The target was the YjcQ protein from Veillonellaceae: MAKDDYHVIVYYLLSYLYYCLKHGIRPESKYLSLAEYPVKINEEYLAFIYTELLRKGFIAGVICGTVSVLGKGAVPVIKSYENTQITADGIEYLEHNGTMAKVWKAIQESGGLMLQLINAFQ

The starting binder was a nanobody, numbered here sequentially along its chain: EVQLVESGGGVVQPGGSLRLSCAASGFTIGFHIMYWYRQAAGIERELIATIYGSGFTDYVDSVKGRFTISRDNSENTMYLQMNSLRAEDTGLYYCARPDTHDPADLYWGQGTLVTVSS

All structures, and all judgments of whether a mutation raised, lowered or preserved binding, were computed rather than measured.

The first mutant was Y52W, in the binder's CDR2, where the tyrosine rested against the target's E43 and V77. The model indicated that Y52W weakened the interface, so the starting design was retained. The mutant could not be placed reliably on the target, leaving its contacts unknown. Possibly the larger indole fitted poorly in a space that accommodated a single ring.

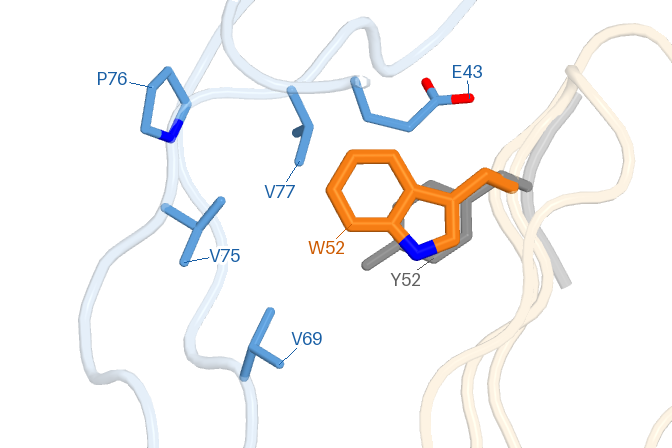
Y52W near target residues E43 and V77, with the old side chain in gray, the new one in orange and the target's residues in blue. Only one of the repeated predictions is pictured each time, with dashes for its possible hydrogen bonds; the text follows the consensus of the predictions, so the two can differ.

H32Y changed a CDR1 histidine that lay against the target's S80 and hydrogen-bonded to both S80 and E82. This mutation was predicted to enhance affinity, and the mutant became the best design so far. Y32 kept a hydrogen bond to E82, lost the one to S80 and packed against both residues. The broader contact of the larger ring probably outweighed the lost bond.

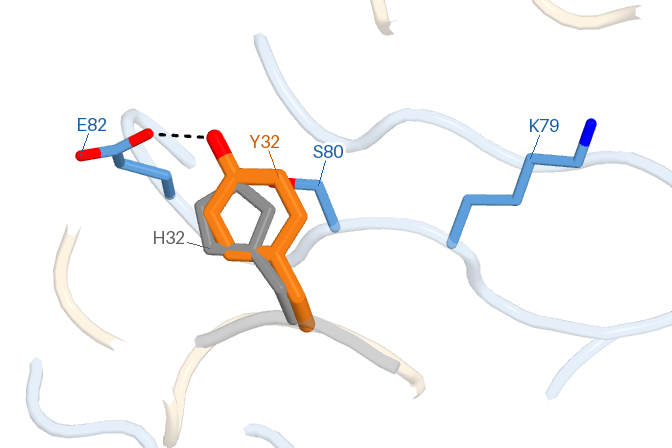
H32Y beside the target's K79, S80 and E82.

D58W replaced a CDR2 aspartate that only grazed the target's V69. Next to the best design so far, the mutant was predicted to bind better, and W58 was carried forward. The tryptophan made no consistent contact with the target in this mutant, so the contacts did not explain the gain. Exchanging a charge for a largely nonpolar group near a valine may have helped.

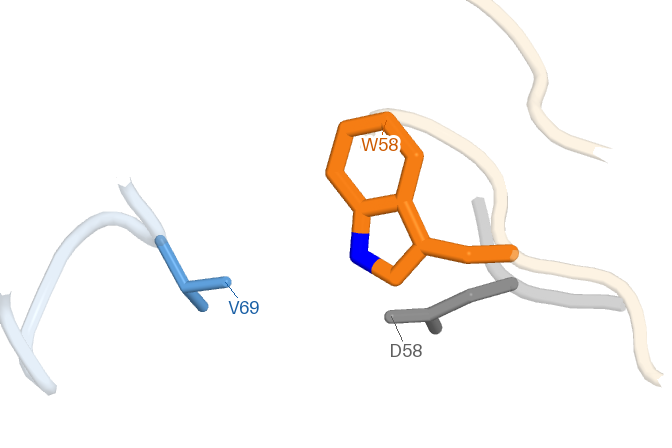
D58W with the target's V69.

F31S altered a CDR1 phenylalanine that packed against the target's S29, Y81 and E82, while its backbone hydrogen-bonded to that of Y81. According to the model, F31S greatly weakened the interface, and it was dropped. No dependable structure of the complex emerged. Serine can make the same backbone bond, so the likely cause was loss of the ring, whose packing may also have held that backbone in place.

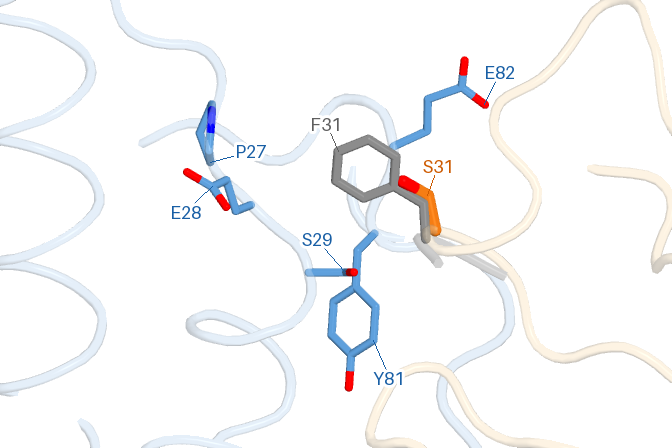
F31S among target residues including S29, Y81 and E82.

S54H changed a CDR2 serine that hydrogen-bonded to E43, on a target helix. The computed effect was a large reduction in affinity, and the serine stayed. The mutant's position on the target was too uncertain to assign contacts. Histidine can also donate a hydrogen bond, but its ring may have needed more room than the site offered.

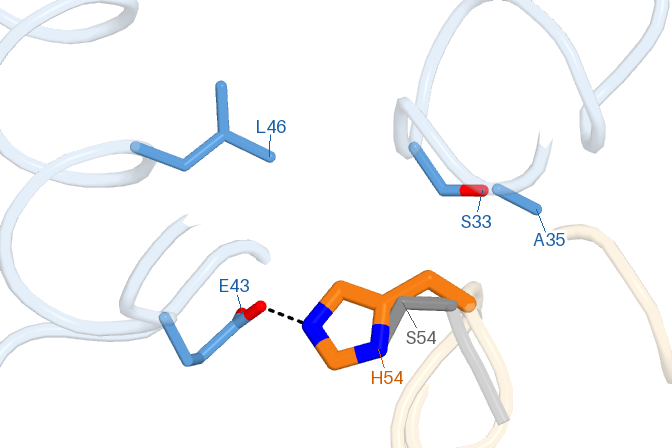
S54H with the target's S33, A35, E43 and L46.

S54R put arginine in place of the same serine, the hydrogen-bond partner of the target's E43. Compared with the best design so far, this mutant was predicted to bind far worse and was set aside. It yielded no trustworthy binding geometry. Arginine can form a salt bridge with glutamate, but only with suitable spacing, and here the side chain was probably too long.

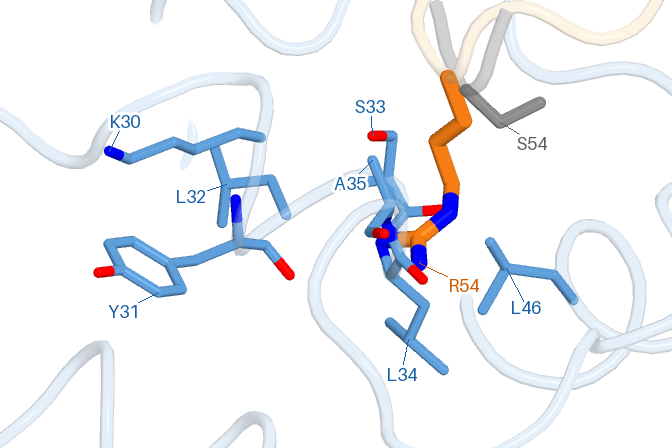
S54R laid onto the earlier design's pose, near target residues including L32, S33 and A35.

Y32L returned to CDR1, where the tyrosine lay against the target's S80 and E82 and hydrogen-bonded to E82. The model reported a much weaker interface, so Y32 remained. The leucine's contacts could not be established. Histidine and tyrosine both offer a flat ring with a polar group, whereas leucine offers neither, which suggested that hydrophobic bulk alone did not suit this polar patch.

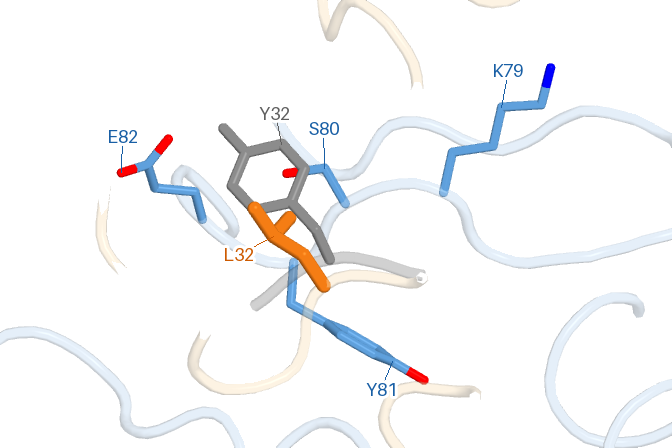
Y32L laid onto the earlier design's pose, with the target's K79, S80, Y81 and E82.

G30S added a side chain at a CDR1 glycine whose backbone hydrogen-bonded to the target's S29. The mutation was computed to enhance affinity and joined the best design so far. S30 also hydrogen-bonded to S29. Its hydroxyl may have offered a better way to reach that partner, and serine, being less flexible than glycine, may have steadied the loop.

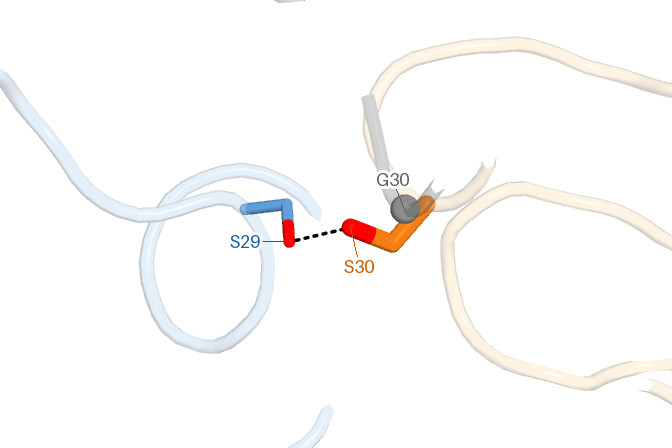
G30S beside the target's S29.

I33P replaced a CDR1 isoleucine that packed against V77 and K79 on a target strand and shared a backbone-to-backbone hydrogen bond with K79. Predicted binding was far worse than for the best design so far, and I33 was kept. The complex could not be modelled with confidence. Proline lacks an amide hydrogen and restricts the backbone, so it probably disrupted pairing with the strand as well as the side-chain packing.

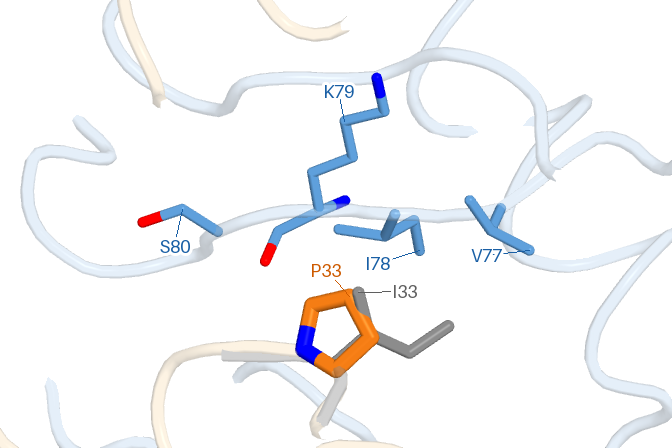
I33P laid onto the earlier design's pose, along the target's V77, I78, K79 and S80.

S54I exchanged the CDR2 serine bonded to the target's E43 for a branched, nonpolar residue. In the model, S54I severely weakened the interface, and it was discarded. No reliable arrangement of the two proteins was found. Isoleucine removes the hydroxyl and adds bulk close to the backbone, and either could have accounted for the loss.

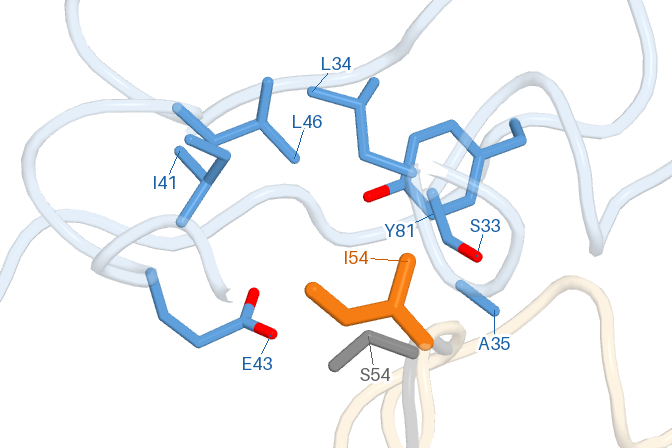
S54I laid onto the earlier design's pose, among target residues including S33, I41 and E43.

T100A shortened a CDR3 threonine that sat against the target's I63. This was predicted to reduce affinity, so the threonine stayed. A100 only brushed I63. Although threonine is polar, its methyl group can pack against an aliphatic neighbour, and alanine probably lacked the reach to do the same.

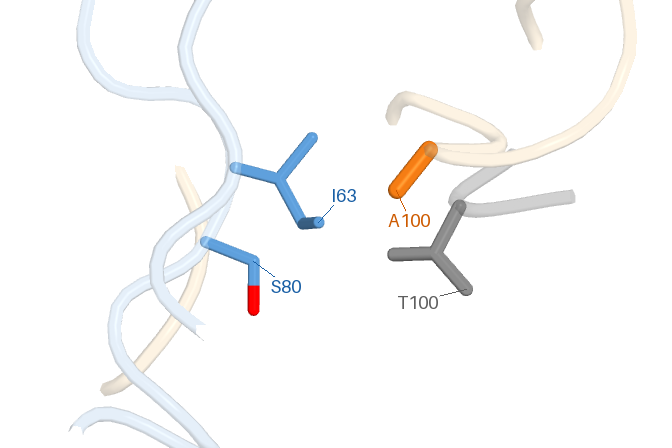
T100A with the target's I63 and S80.

S54Q placed a neutral amide where the CDR2 serine hydrogen-bonded to the target's E43. Beside the best design so far, the mutant was expected to bind far worse, and it was not kept. Its placement on the target remained unresolved. Since glutamine can donate hydrogen bonds, the result suggested that polarity was not enough and that serine's small size mattered.

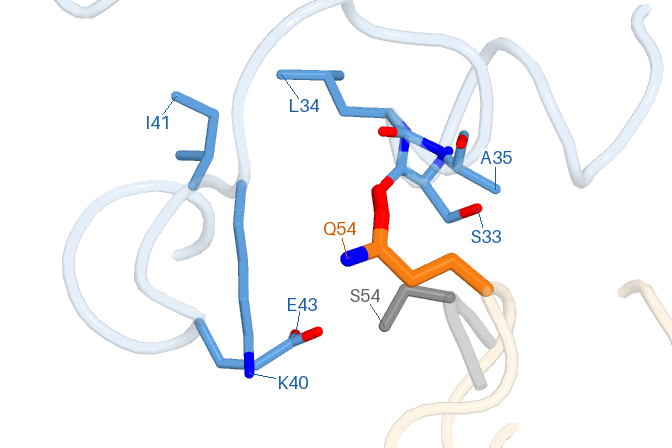
S54Q near target residues including S33, K40 and E43.

L106N changed a CDR3 leucine that had no lasting contact with the target. The model indicated that L106N strengthened the interface, and the mutation was carried forward. N106 had no lasting contact either, so direct interactions gave no explanation. An effect on the shape of CDR3 was one possibility.

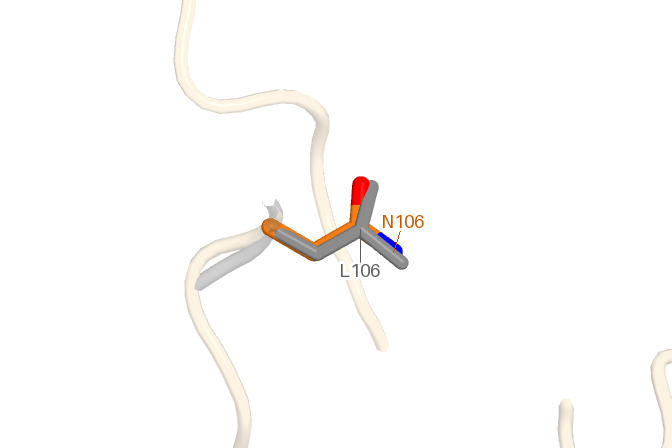
L106N, with no target residue close enough to be drawn.

S54R was then made in the binder that now carried S30 and N106, again replacing the serine bonded to the target's E43. The predicted result was a sharp fall in affinity, and S54 was retained. Once more, no credible complex was obtained. The repeat suggested a local problem of fit that the mutations elsewhere had not relieved.

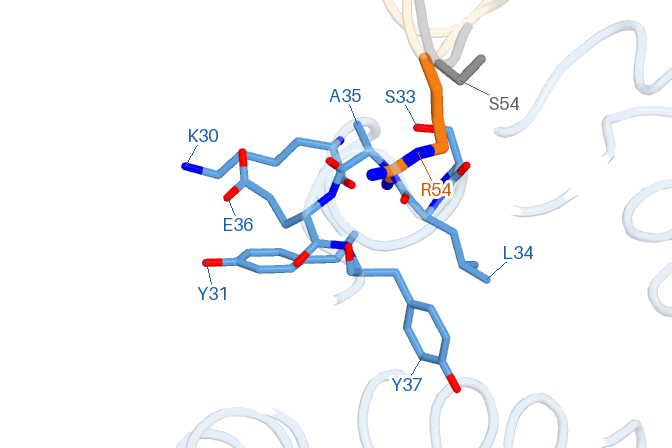
S54R laid onto the earlier design's pose, with target residues including S33, A35 and E36.

F56S replaced a CDR2 phenylalanine that leaned on the target's K40 and E43. Relative to the best design so far, this mutant was predicted to bind better and took its place. S56 still packed against E43 and now hydrogen-bonded to it, although the contact with K40 was lost, as was the packing of the binder's Y52 against the target's V77. A hydrogen-bond donor apparently suited the glutamate well enough to offset both losses.

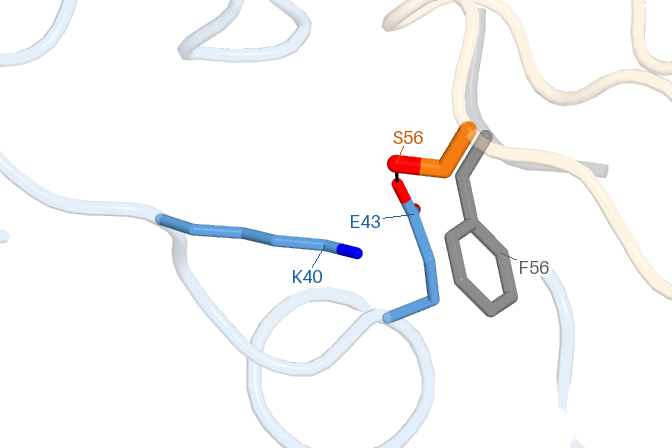
F56S beside the target's K40 and E43.

S56N changed that new serine, which both touched and hydrogen-bonded to the target's E43. By the model's account, S56N left the interface about as strong as before, and the best design so far kept S56. N56 made the same kinds of contact with E43. The position therefore seemed to accept either a hydroxyl or an amide on a short side chain.

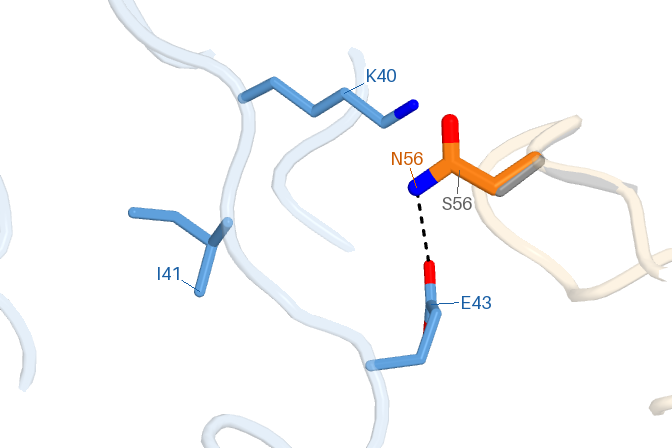
S56N with the target's K40, I41 and E43.

The best design overall carried G30S/H32Y/F56S/D58W/L106N and was predicted to bind far better than the start: EVQLVESGGGVVQPGGSLRLSCAASGFTISFYIMYWYRQAAGIERELIATIYGSGSTWYVDSVKGRFTISRDNSENTMYLQMNSLRAEDTGLYYCARPDTHDPADNYWGQGTLVTVSS

Its interface was modelled with confidence. In this complex the binder's W58 did rest against the target's V69, and its S54 lay against the target's S33, consistent with there being little spare room at position 54.

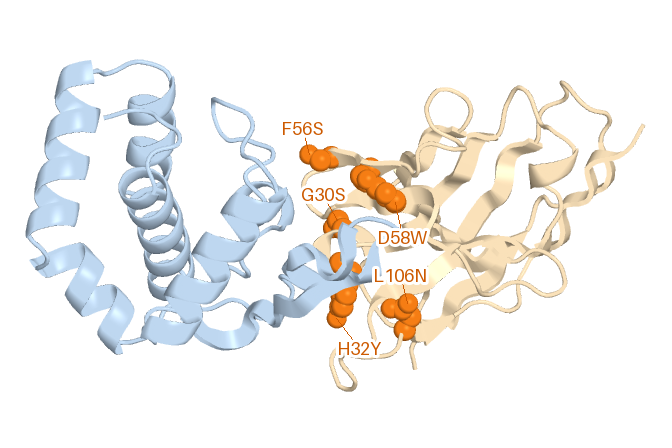
The whole final complex, with the target in pale blue, the binder in pale orange and the side chains that differ from the start as orange spheres.

Taken together, the predictions favored a binder whose CDR1 gripped the target from K79 to E82. That meant an aromatic ring at position 31, a hydrogen-bonding ring at 32, with tyrosine preferred to histidine, and a residue such as isoleucine at 33 that could pack while pairing its backbone with K79. Serine was preferred to glycine at 30, facing the target's S29. In CDR2, the predictions favored surrounding the target's E43 with tyrosine at 52, serine at 54 and a short hydrogen-bond donor, serine or asparagine, at 56. In CDR3, they favored threonine at 100 to reach the target's I63. W58 and N106 were also preferred, for less clear reasons, while the contacts of the binder's Y35 with V67, and of its P98 and P103 with K79, went untested.

The mutations most strongly disfavored were those that removed the ring at 31 or 32, put proline at 33, or enlarged S54, whether with an aromatic, charged, aliphatic or neutral polar side chain. Tryptophan at 52 and alanine at 100 carried smaller but clear predicted costs.